The target is a DNA-binding protein from Thermoprotei, and the sequence shown may be only one of its domains.

Target sequence: MQLRAAVTRRCGSTLFCLAKGSRGAGGVSIFIKFARKYFEEAVRDLQRAKRALGFEDYPQAAFYAQQCVEKAVEAMVEVKKRVVHNHGPELIAVFSEVFDDEWREEYGVVVQALEYLQEYYTRARYPSLFRGEVYGPSEVVTEDIARRGVELAEKALGVVEDFLRRSGVI

The binder is a minibinder of 67 residues, which starts out as follows.

Starting binder: MISNEEVERIYNATSSKDLKLFLTLYAKYKAKYESLMAAGKDNEESRSYRRYFKVAEKMIRKFLRRQ

In silico complex, binder last:
Amino acid sequence: MQLRAAVTRRCGSTLFCLAKGSRGAGGVSIFIKFARKYFEEAVRDLQRAKRALGFEDYPQAAFYAQQCVEKAVEAMVEVKKRVVHNHGPELIAVFSEVFDDEWREEYGVVVQALEYLQEYYTRARYPSLFRGEVYGPSEVVTEDIARRGVELAEKALGVVEDFLRRSGVI
Amino acid sequence: MISNEEVERIYNATSSKDLKLFLTLYAKYKAKYESLMAAGKDNEESRSYRRYFKVAEKMIRKFLRRQ
Repeated sequence: MQLRAAVTRRCGSTLFCLAKGSRGAGGVSIFIKFARKYFEEAVRDLQRAKRALGFEDYPQAAFYAQQCVEKAVEAMVEVKKRVVHNHGPELIAVFSEVFDDEWREEYGVVVQALEYLQEYYTRARYPSLFRGEVYGPSEVVTEDIARRGVELAEKALGVVEDFLRRSGVI
Repeated sequence: MISNEEVERIYNATSSKDLKLFLTLYAKYKAKYESLMAAGKDNEESRSYRRYFKVAEKMIRKFLRRQ
């Protein structure tokens, strides 16, 4: 009852409106609580992507693979108390800045996944223009694109999971 | 700022996957920024792409120092 009212109120995201600057109840940082939820949603998005592959719904597979990687990376930057408001290149830039002094080779895989998938945030859902011609999502997202996108998302999610476990977040 | 010629030289000379990655991002974001500016679009989008290739440049310089 109370959860439904809090979720549906004006803010669109009561958790976001409680502001990451607020002290969290129960002693755990609000940033850590957000990081956990982002990671949980990233795991669900990978499952959705794999299900879409099984139905040969390649646009949805690529879209959910993209969503998986973005949320997984947002979980990592939440641990560093950073807020990212834009998709795609901004998330890559923030991730790179935040982790530059503690860079690990596997973080290159995360950046590769973000870069590969970033165009499918839009092109997997909406018609797009290329060289004067209009294409639908099913014409843009091939089986090979979707399978590679899901493969990269799974690798990136593994890197993020390892980080969150090493950091005691999960 | 790194010239296009210098980007290509470093890319071809290095075996570092991270350095190749960020050189690729740098070139891509700089080209996008320059395209927007050539179209007269000095706005939030072009300023964002300037920020993005500057971050990539910082990473390139950091990885170069490790060689």

Every structure and every outcome below is computed; none has been measured.

Trial 1. The first parent is the starting binder, and the double mutation is A31G/Y49W. A31 sits on the binder's helix 2 and has no lasting contact with the target. Y49, on helix 3, lays its ring against the target's P89. What should we expect when the alanine shrinks to glycine and the tyrosine becomes the larger tryptophan?

Prediction: the pair is advantageous, and the modelled interaction gets stronger. W49 still packs against P89, and G31 still touches nothing on the target. A likely reason is that the broader aromatic surface of tryptophan suits a proline, though the two mutations came together and the gain can't be assigned to either. Both are carried forward, so the parent now has G31 and W49.

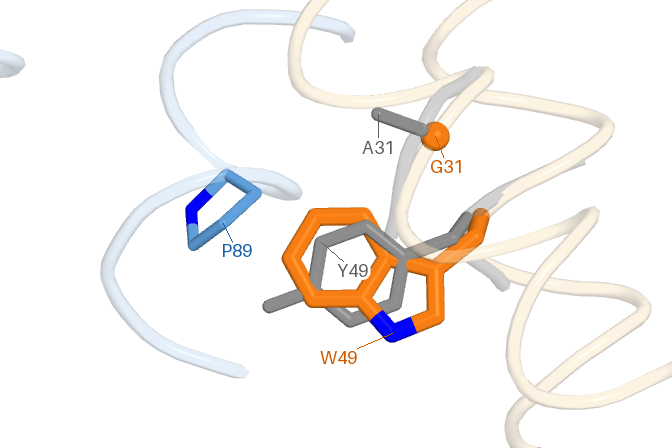
Close-up of Y49W and A31G, with the old side chains in gray, the new ones in orange and the target's P89 in blue. These views use one predicted model apiece and draw its polar contacts as dashes; the description keeps to bonds found in a majority of the models.

Trial 2. Now consider L21F, a single mutation on helix 2. In the parent, L21 packs against the target's G108 and V111. Phenylalanine is also hydrophobic, but it is bulkier and flat. Does the extra size help here?

Prediction: L21F is damaging, and the modelled interaction gets weaker. F21 reaches V111, Q112 and E115, but its contact with G108 is gone. Perhaps the larger ring fits less well beside the small glycine than leucine does. The parent keeps L21.

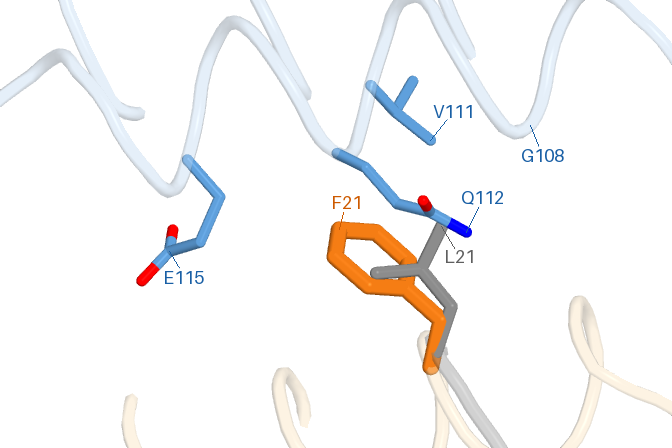
Close-up of L21F, with the target's G108, V111, Q112 and E115.

Trial 3. What if a charge is removed from a residue that isn't touching the target? K54 lies on helix 3 with no steady contact across the interface, and K54Q swaps its positive charge for a neutral amide.

Prediction: the mutation is tolerated, with the modelled interaction about as strong as before. Q54 makes no steady contact either, so there was probably little at this position to gain or lose. The parent stays unchanged.

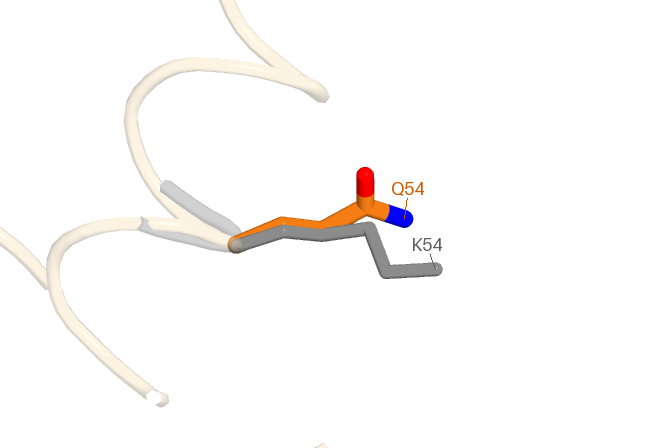
Close-up of K54Q, where no target residue is near enough to be drawn.

Trial 4. Two hydrophobic residues change at once in L25M/F63L. On helix 2, L25 packs against the target's E115; on helix 3, F63 packs against the target's W103. Both replacements are still hydrophobic, but position 63 loses its aromatic ring. Is keeping the greasy character enough?

Prediction: the pair is damaging, and by a wide margin. The model no longer settles on a trustworthy way for the two proteins to dock, so there are no new contacts worth reading. Losing the ring that faces W103 may contribute, but the trial can't separate the two mutations. L25 and F63 stay in the parent.

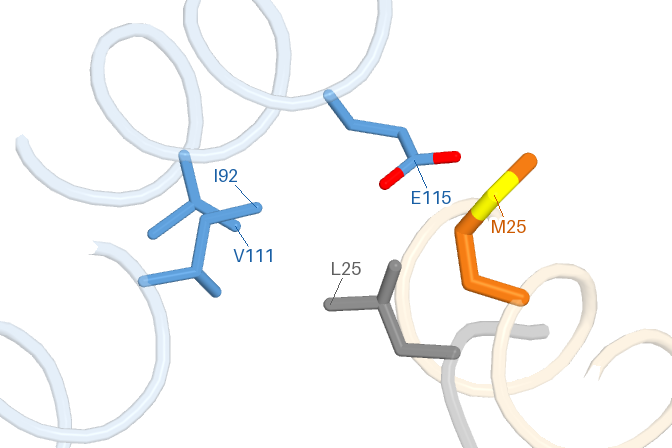
Close-up of L25M, laid onto the earlier design's pose, with the target's I92, V111 and E115.

Trial 5. In Y29W/R51Y, one aromatic residue is exchanged for another and a charged residue becomes aromatic. Y29, on helix 2, packs against the target's P89. R51, on helix 3, has only a glancing contact with the target's E90. How does the parent compare with a version carrying W29 and Y51?

Prediction: the double mutation is advantageous. W29 keeps P89 and adds I92, while Y51 hydrogen-bonds to the target's E97 and packs against it. The likely explanation is more aromatic surface against nonpolar residues, plus a polar group that can meet the acid. The two arrived together, so the credit stays shared. The parent now carries W29 and Y51 as well as G31 and W49.

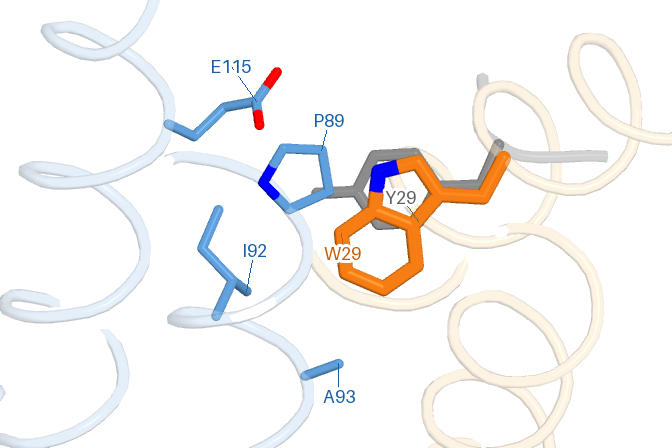
Close-up of Y29W, with the target's P89, I92, A93 and E115.

Trial 6. Helix 2 changes twice in L21S/K28R. L21 packs against the target's G108, V111 and Q112, and K28 forms a salt bridge with the target's E115. Serine is small and polar, while arginine keeps lysine's positive charge. Can the interface absorb both?

Prediction: the pair is damaging, again by a wide margin, and the whole binder shifts on the target. S21 has no steady contact. R28 no longer pairs with E115; instead, its backbone hydrogen-bonds to the target's E90, and it packs there too. The loss of leucine's hydrophobic contact is a plausible cause, though the arginine may share the blame. The parent keeps L21 and K28.

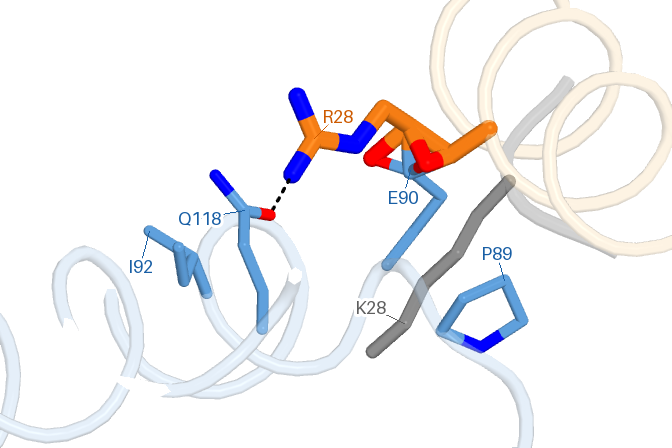
Close-up of K28R, with the old binder laid onto the new pose and the target's P89, E90, I92 and Q118.

Trial 7. What does reversing a charge do near the target's W103? The mutations are D18R/F63I. D18, on helix 2, hydrogen-bonds to W103, and F63, on helix 3, packs against that same tryptophan.

Prediction: the modelled interaction gets much weaker. That is notable, because R18 does find partners: a salt bridge with the target's D100 and packing on W103. The binder's K58 and R66 also gain salt bridges, with E97 and D100. On the other side, I63 has no steady contact, F22 loses W103, L21 loses G108 and Y51 no longer packs on E97. New charge pairs apparently don't make up for the lost packing, but which mutation does the harm is unresolved. D18 and F63 remain.

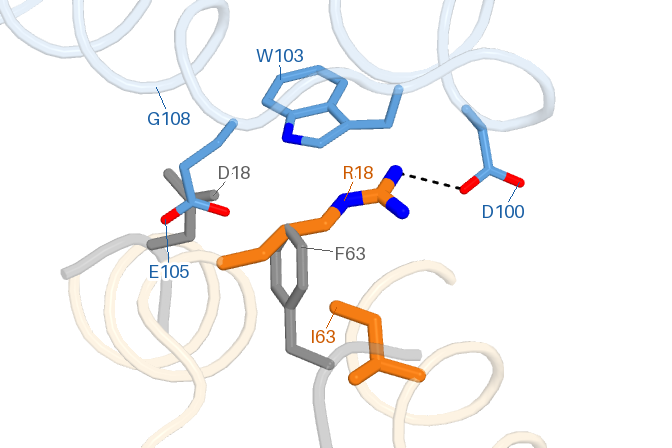
Close-up of D18R and F63I, with the target's D100, W103, E105 and G108.

Trial 8. Suppose methionine gives way to an aromatic ring, in V7A/M59F. V7 is on helix 1, away from the target. M59, on helix 3, packs against the target's S96, D100 and W103. What follows?

Prediction: the pair is tolerated, with no clear change in strength. F59 packs against the same three residues. Around it, K62 gains a hydrogen bond to the backbone of D100 but no longer packs there, D18 loses its hydrogen bond to W103, and L21 loses G108. Phenylalanine probably serves because it is hydrophobic and fills a similar space. The parent is unchanged.

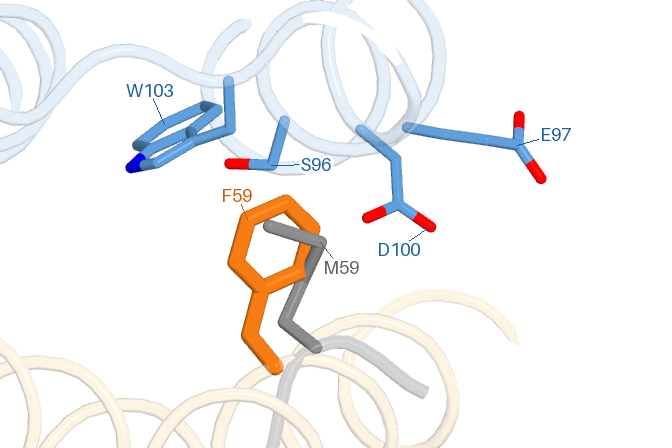
Close-up of M59F, with the target's S96, E97, D100 and W103.

Trial 9. Two contact residues turn more polar in L25E/Y52Q. L25 packs against the target's E115, and Y52, on helix 3, packs against the target's P89, E90 and A93. What becomes of the complex when one gains a negative charge and the other loses its ring?

Prediction: the mutations are strongly damaging. No dependable docking emerges, so the new contacts can't be described. One inference is that E25 would put a negative charge near the negative E115; the loss of the tyrosine could matter as much. L25 and Y52 stay.

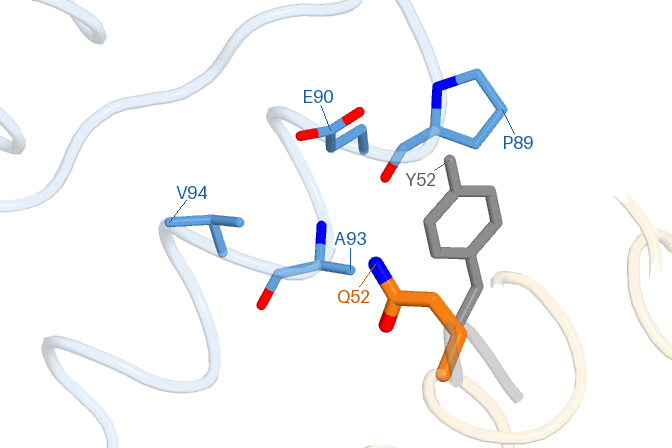
Close-up of Y52Q, laid onto the earlier design's pose, with the target's P89, E90, A93 and V94.

Trial 10. Position 59 comes up again, this time alone, with M59L. In the parent, M59 touches the target's S96, D100 and W103. Will a shorter, branched hydrophobic side chain do the same job?

Prediction: M59L is tolerated, and the modelled interaction is neither clearly stronger nor clearly weaker. L59 keeps S96 and D100 but loses W103, while nearby V55 picks up a contact with S96. The small loss and small gain may roughly cancel. M59 stays in the parent.

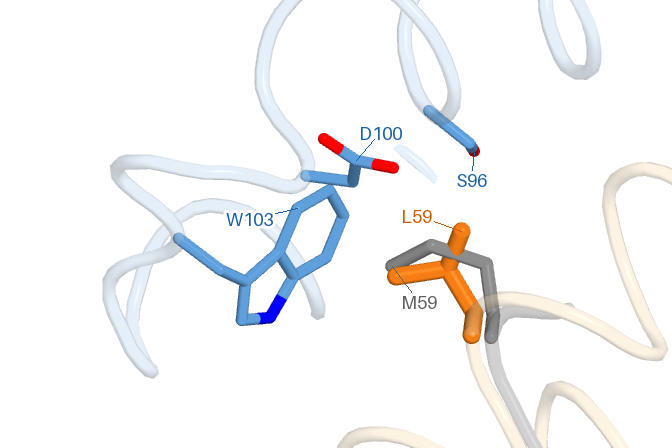
Close-up of M59L, with the target's S96, D100 and W103.

Trial 11. In K32E/E34D, one residue on helix 2 reverses its charge and another keeps its charge on a shorter side chain. Neither K32 nor E34 steadily touches the target. Does the interface notice?

Prediction: hardly at all; the pair is tolerated. E32 and D34 have no steady contact with the target, which probably explains why even a reversed charge matters so little. The parent carries on as it was.

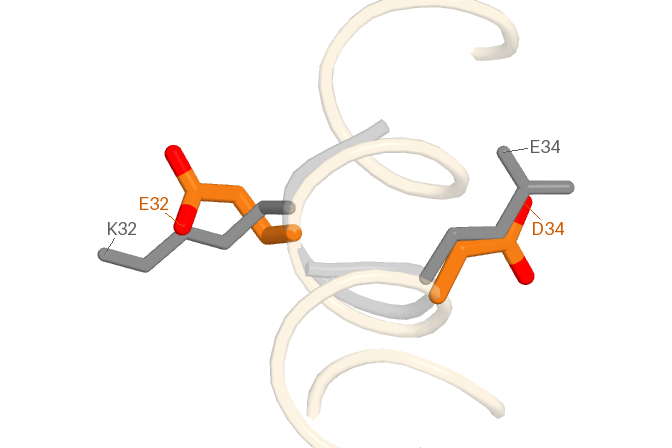
Close-up of K32E and E34D, where no target residue is near enough to be drawn.

Trial 12. Neighboring contact residues on helix 2 are replaced in L21G/F22P. L21 packs against the target's G108, V111 and Q112, and F22 against the target's S96 and W103. Glycine has no side chain, and proline fits poorly in the middle of a helix. What remains of the binding?

Prediction: the pair is damaging, with a large drop. The model offers no reliable docking, so the new contacts are left unread. Losing two hydrophobic side chains, and perhaps bending the helix, would account for this, but their shares can't be told apart. L21 and F22 are kept.

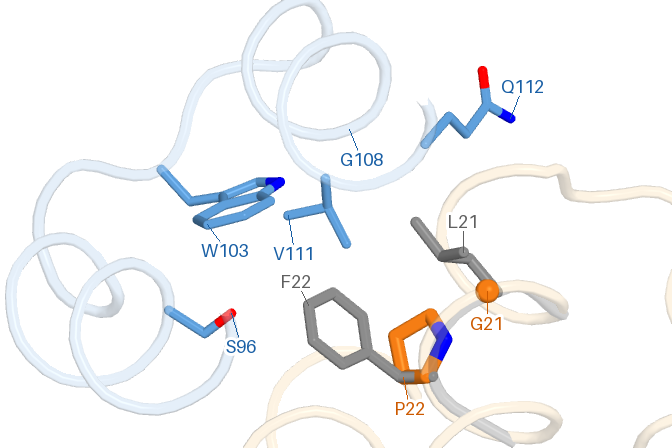
Close-up of F22P and L21G, laid onto the earlier design's pose, with the target's S96, W103, G108, V111 and Q112.

Trial 13. D18E/F63M returns to the two residues that meet W103. D18 hydrogen-bonds to it and F63 packs against it. Glutamate keeps the negative charge on a longer side chain, and methionine is hydrophobic without being aromatic. Better, worse or level with the parent?

Prediction: level. The mutations are tolerated. E18 holds its hydrogen bond to W103 and also packs on the target's G108, while M63 scarcely meets W103. Elsewhere, F22 gains V111, K62 gains a hydrogen bond to the backbone of D100, and L21 loses G108. The gains may offset the weakened contact at 63. The parent retains D18 and F63.

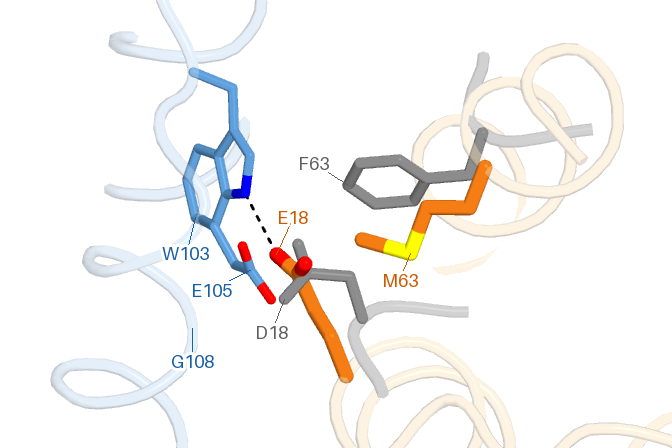
Close-up of D18E and F63M, with the target's W103, E105 and G108.

Trial 14. What if position 18 keeps its size and polarity but gives up its charge? D18N is a single mutation, and the aspartate it replaces hydrogen-bonds to the target's W103.

Prediction: D18N is advantageous, and the modelled interaction gets stronger. N18 keeps the hydrogen bond to W103 and adds another, from its side chain to the backbone of the target's E105. A neutral amide probably sits more easily than an acid near the target's own acidic residues. Because the mutation stands alone, the gain belongs to it. N18 joins the parent, beside W29, G31, W49 and Y51.

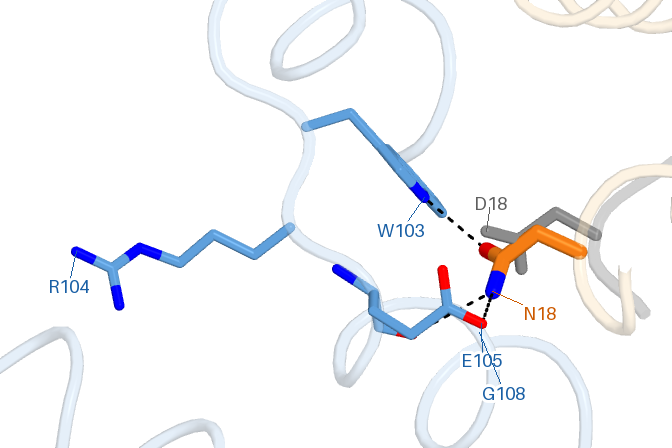
Close-up of D18N, with the target's W103, R104, E105 and G108.

Trial 15. Helix 3 changes in two places with Y51R/M59Y. Y51 hydrogen-bonds to the target's E97 and packs on it, and M59 packs against the target's S96, D100 and W103. Arginine brings a positive charge toward an acidic neighborhood, and tyrosine brings a ring with a polar end. Is that a good trade?

Prediction: no, the pair is damaging by a wide margin, and the binder shifts on the target. R51 forms a salt bridge with E90 and packs on N86; Y59 hydrogen-bonds to D100 and packs on E97. Meanwhile, N18 packs on W103 but loses its hydrogen bond to it, F22 trades W103 for A93, W29 gains E115, and L21 loses G108. The new polar contacts seem not to repay the lost hydrophobic ones, and the trial doesn't say which mutation moves the binder. Y51 and M59 stay.

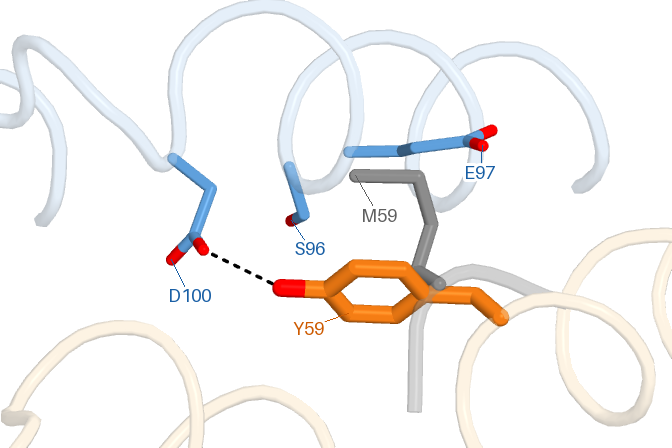
Close-up of M59Y, with the old binder laid onto the new pose and the target's S96, E97 and D100.

Trial 16. F22I changes one residue on helix 2. F22 packs against the target's S96 and W103. Isoleucine is just as hydrophobic in character, but it has no ring. Does position 22 need the ring itself?

Prediction: it appears so, because F22I is strongly damaging on its own. I22 has no steady contact with the target, and the loss spreads: N18 loses its hydrogen bond to W103, L21 loses G108 and F63 loses W103. The flat aromatic side chain probably matches W103 in a way that isoleucine can't. The parent keeps F22.

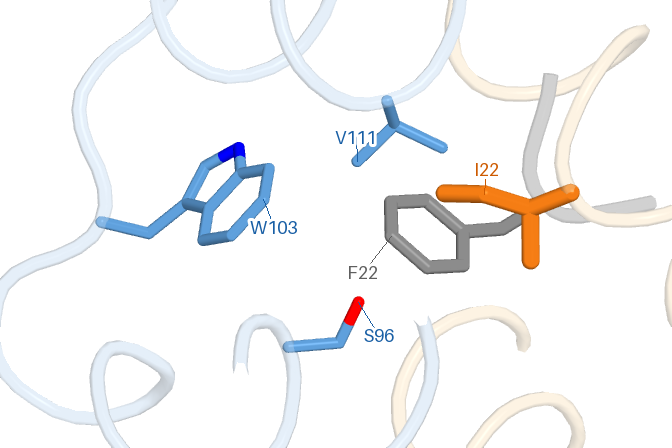
Close-up of F22I, with the target's S96, W103 and V111.

The best design overall is therefore the parent set in trial 14. It differs from the starting binder by D18N/Y29W/A31G/Y49W/R51Y, and its modelled interaction is far stronger than the starting one.

Final binder: MISNEEVERIYNATSSKNLKLFLTLYAKWKGKYESLMAAGKDNEESRSWRYYFKVAEKMIRKFLRRQ

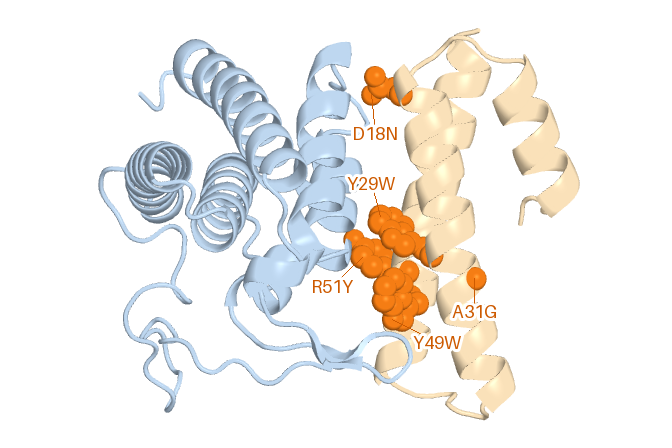
The whole final complex, with the target in pale blue, the binder in pale orange and the side chains that differ from the start as orange spheres.

What do the predictions favor against this target? First, a hydrophobic core around W103. Position 22 wants phenylalanine, since isoleucine alone is strongly damaging. Position 21 wants leucine: phenylalanine alone is worse, and serine and glycine appear only in failing pairs. Position 59 accepts methionine, leucine or phenylalanine, while tyrosine was seen only in a damaging pair. Position 63 holds phenylalanine; methionine passed in a tolerated pair, but leucine and isoleucine occurred only in damaging ones.

Second, aromatic residues around P89. Tryptophan at 29 and 49 came in with favorable pairs, and Y52 packs there too, though its one replacement, glutamine, was tested beside another mutation. Y51, which meets E97, has the same shared credit.

Third, polar groups chosen with care. Asparagine at 18 has the clearest support, because it was tested alone. K28, K58 and K62 pair with the target's acids E115 and D100, which makes lysine a sensible choice, although 58 and 62 were never changed. Extra salt bridges are no substitute for packing, as the arginine pairs in trials 7 and 15 suggest.

What should be avoided is polar, tiny or helix-breaking residues at 21 and 22, and, more tentatively, an acid at 25, where leucine faces E115. Positions 32, 34 and 54, which don't touch the target, leave room for change.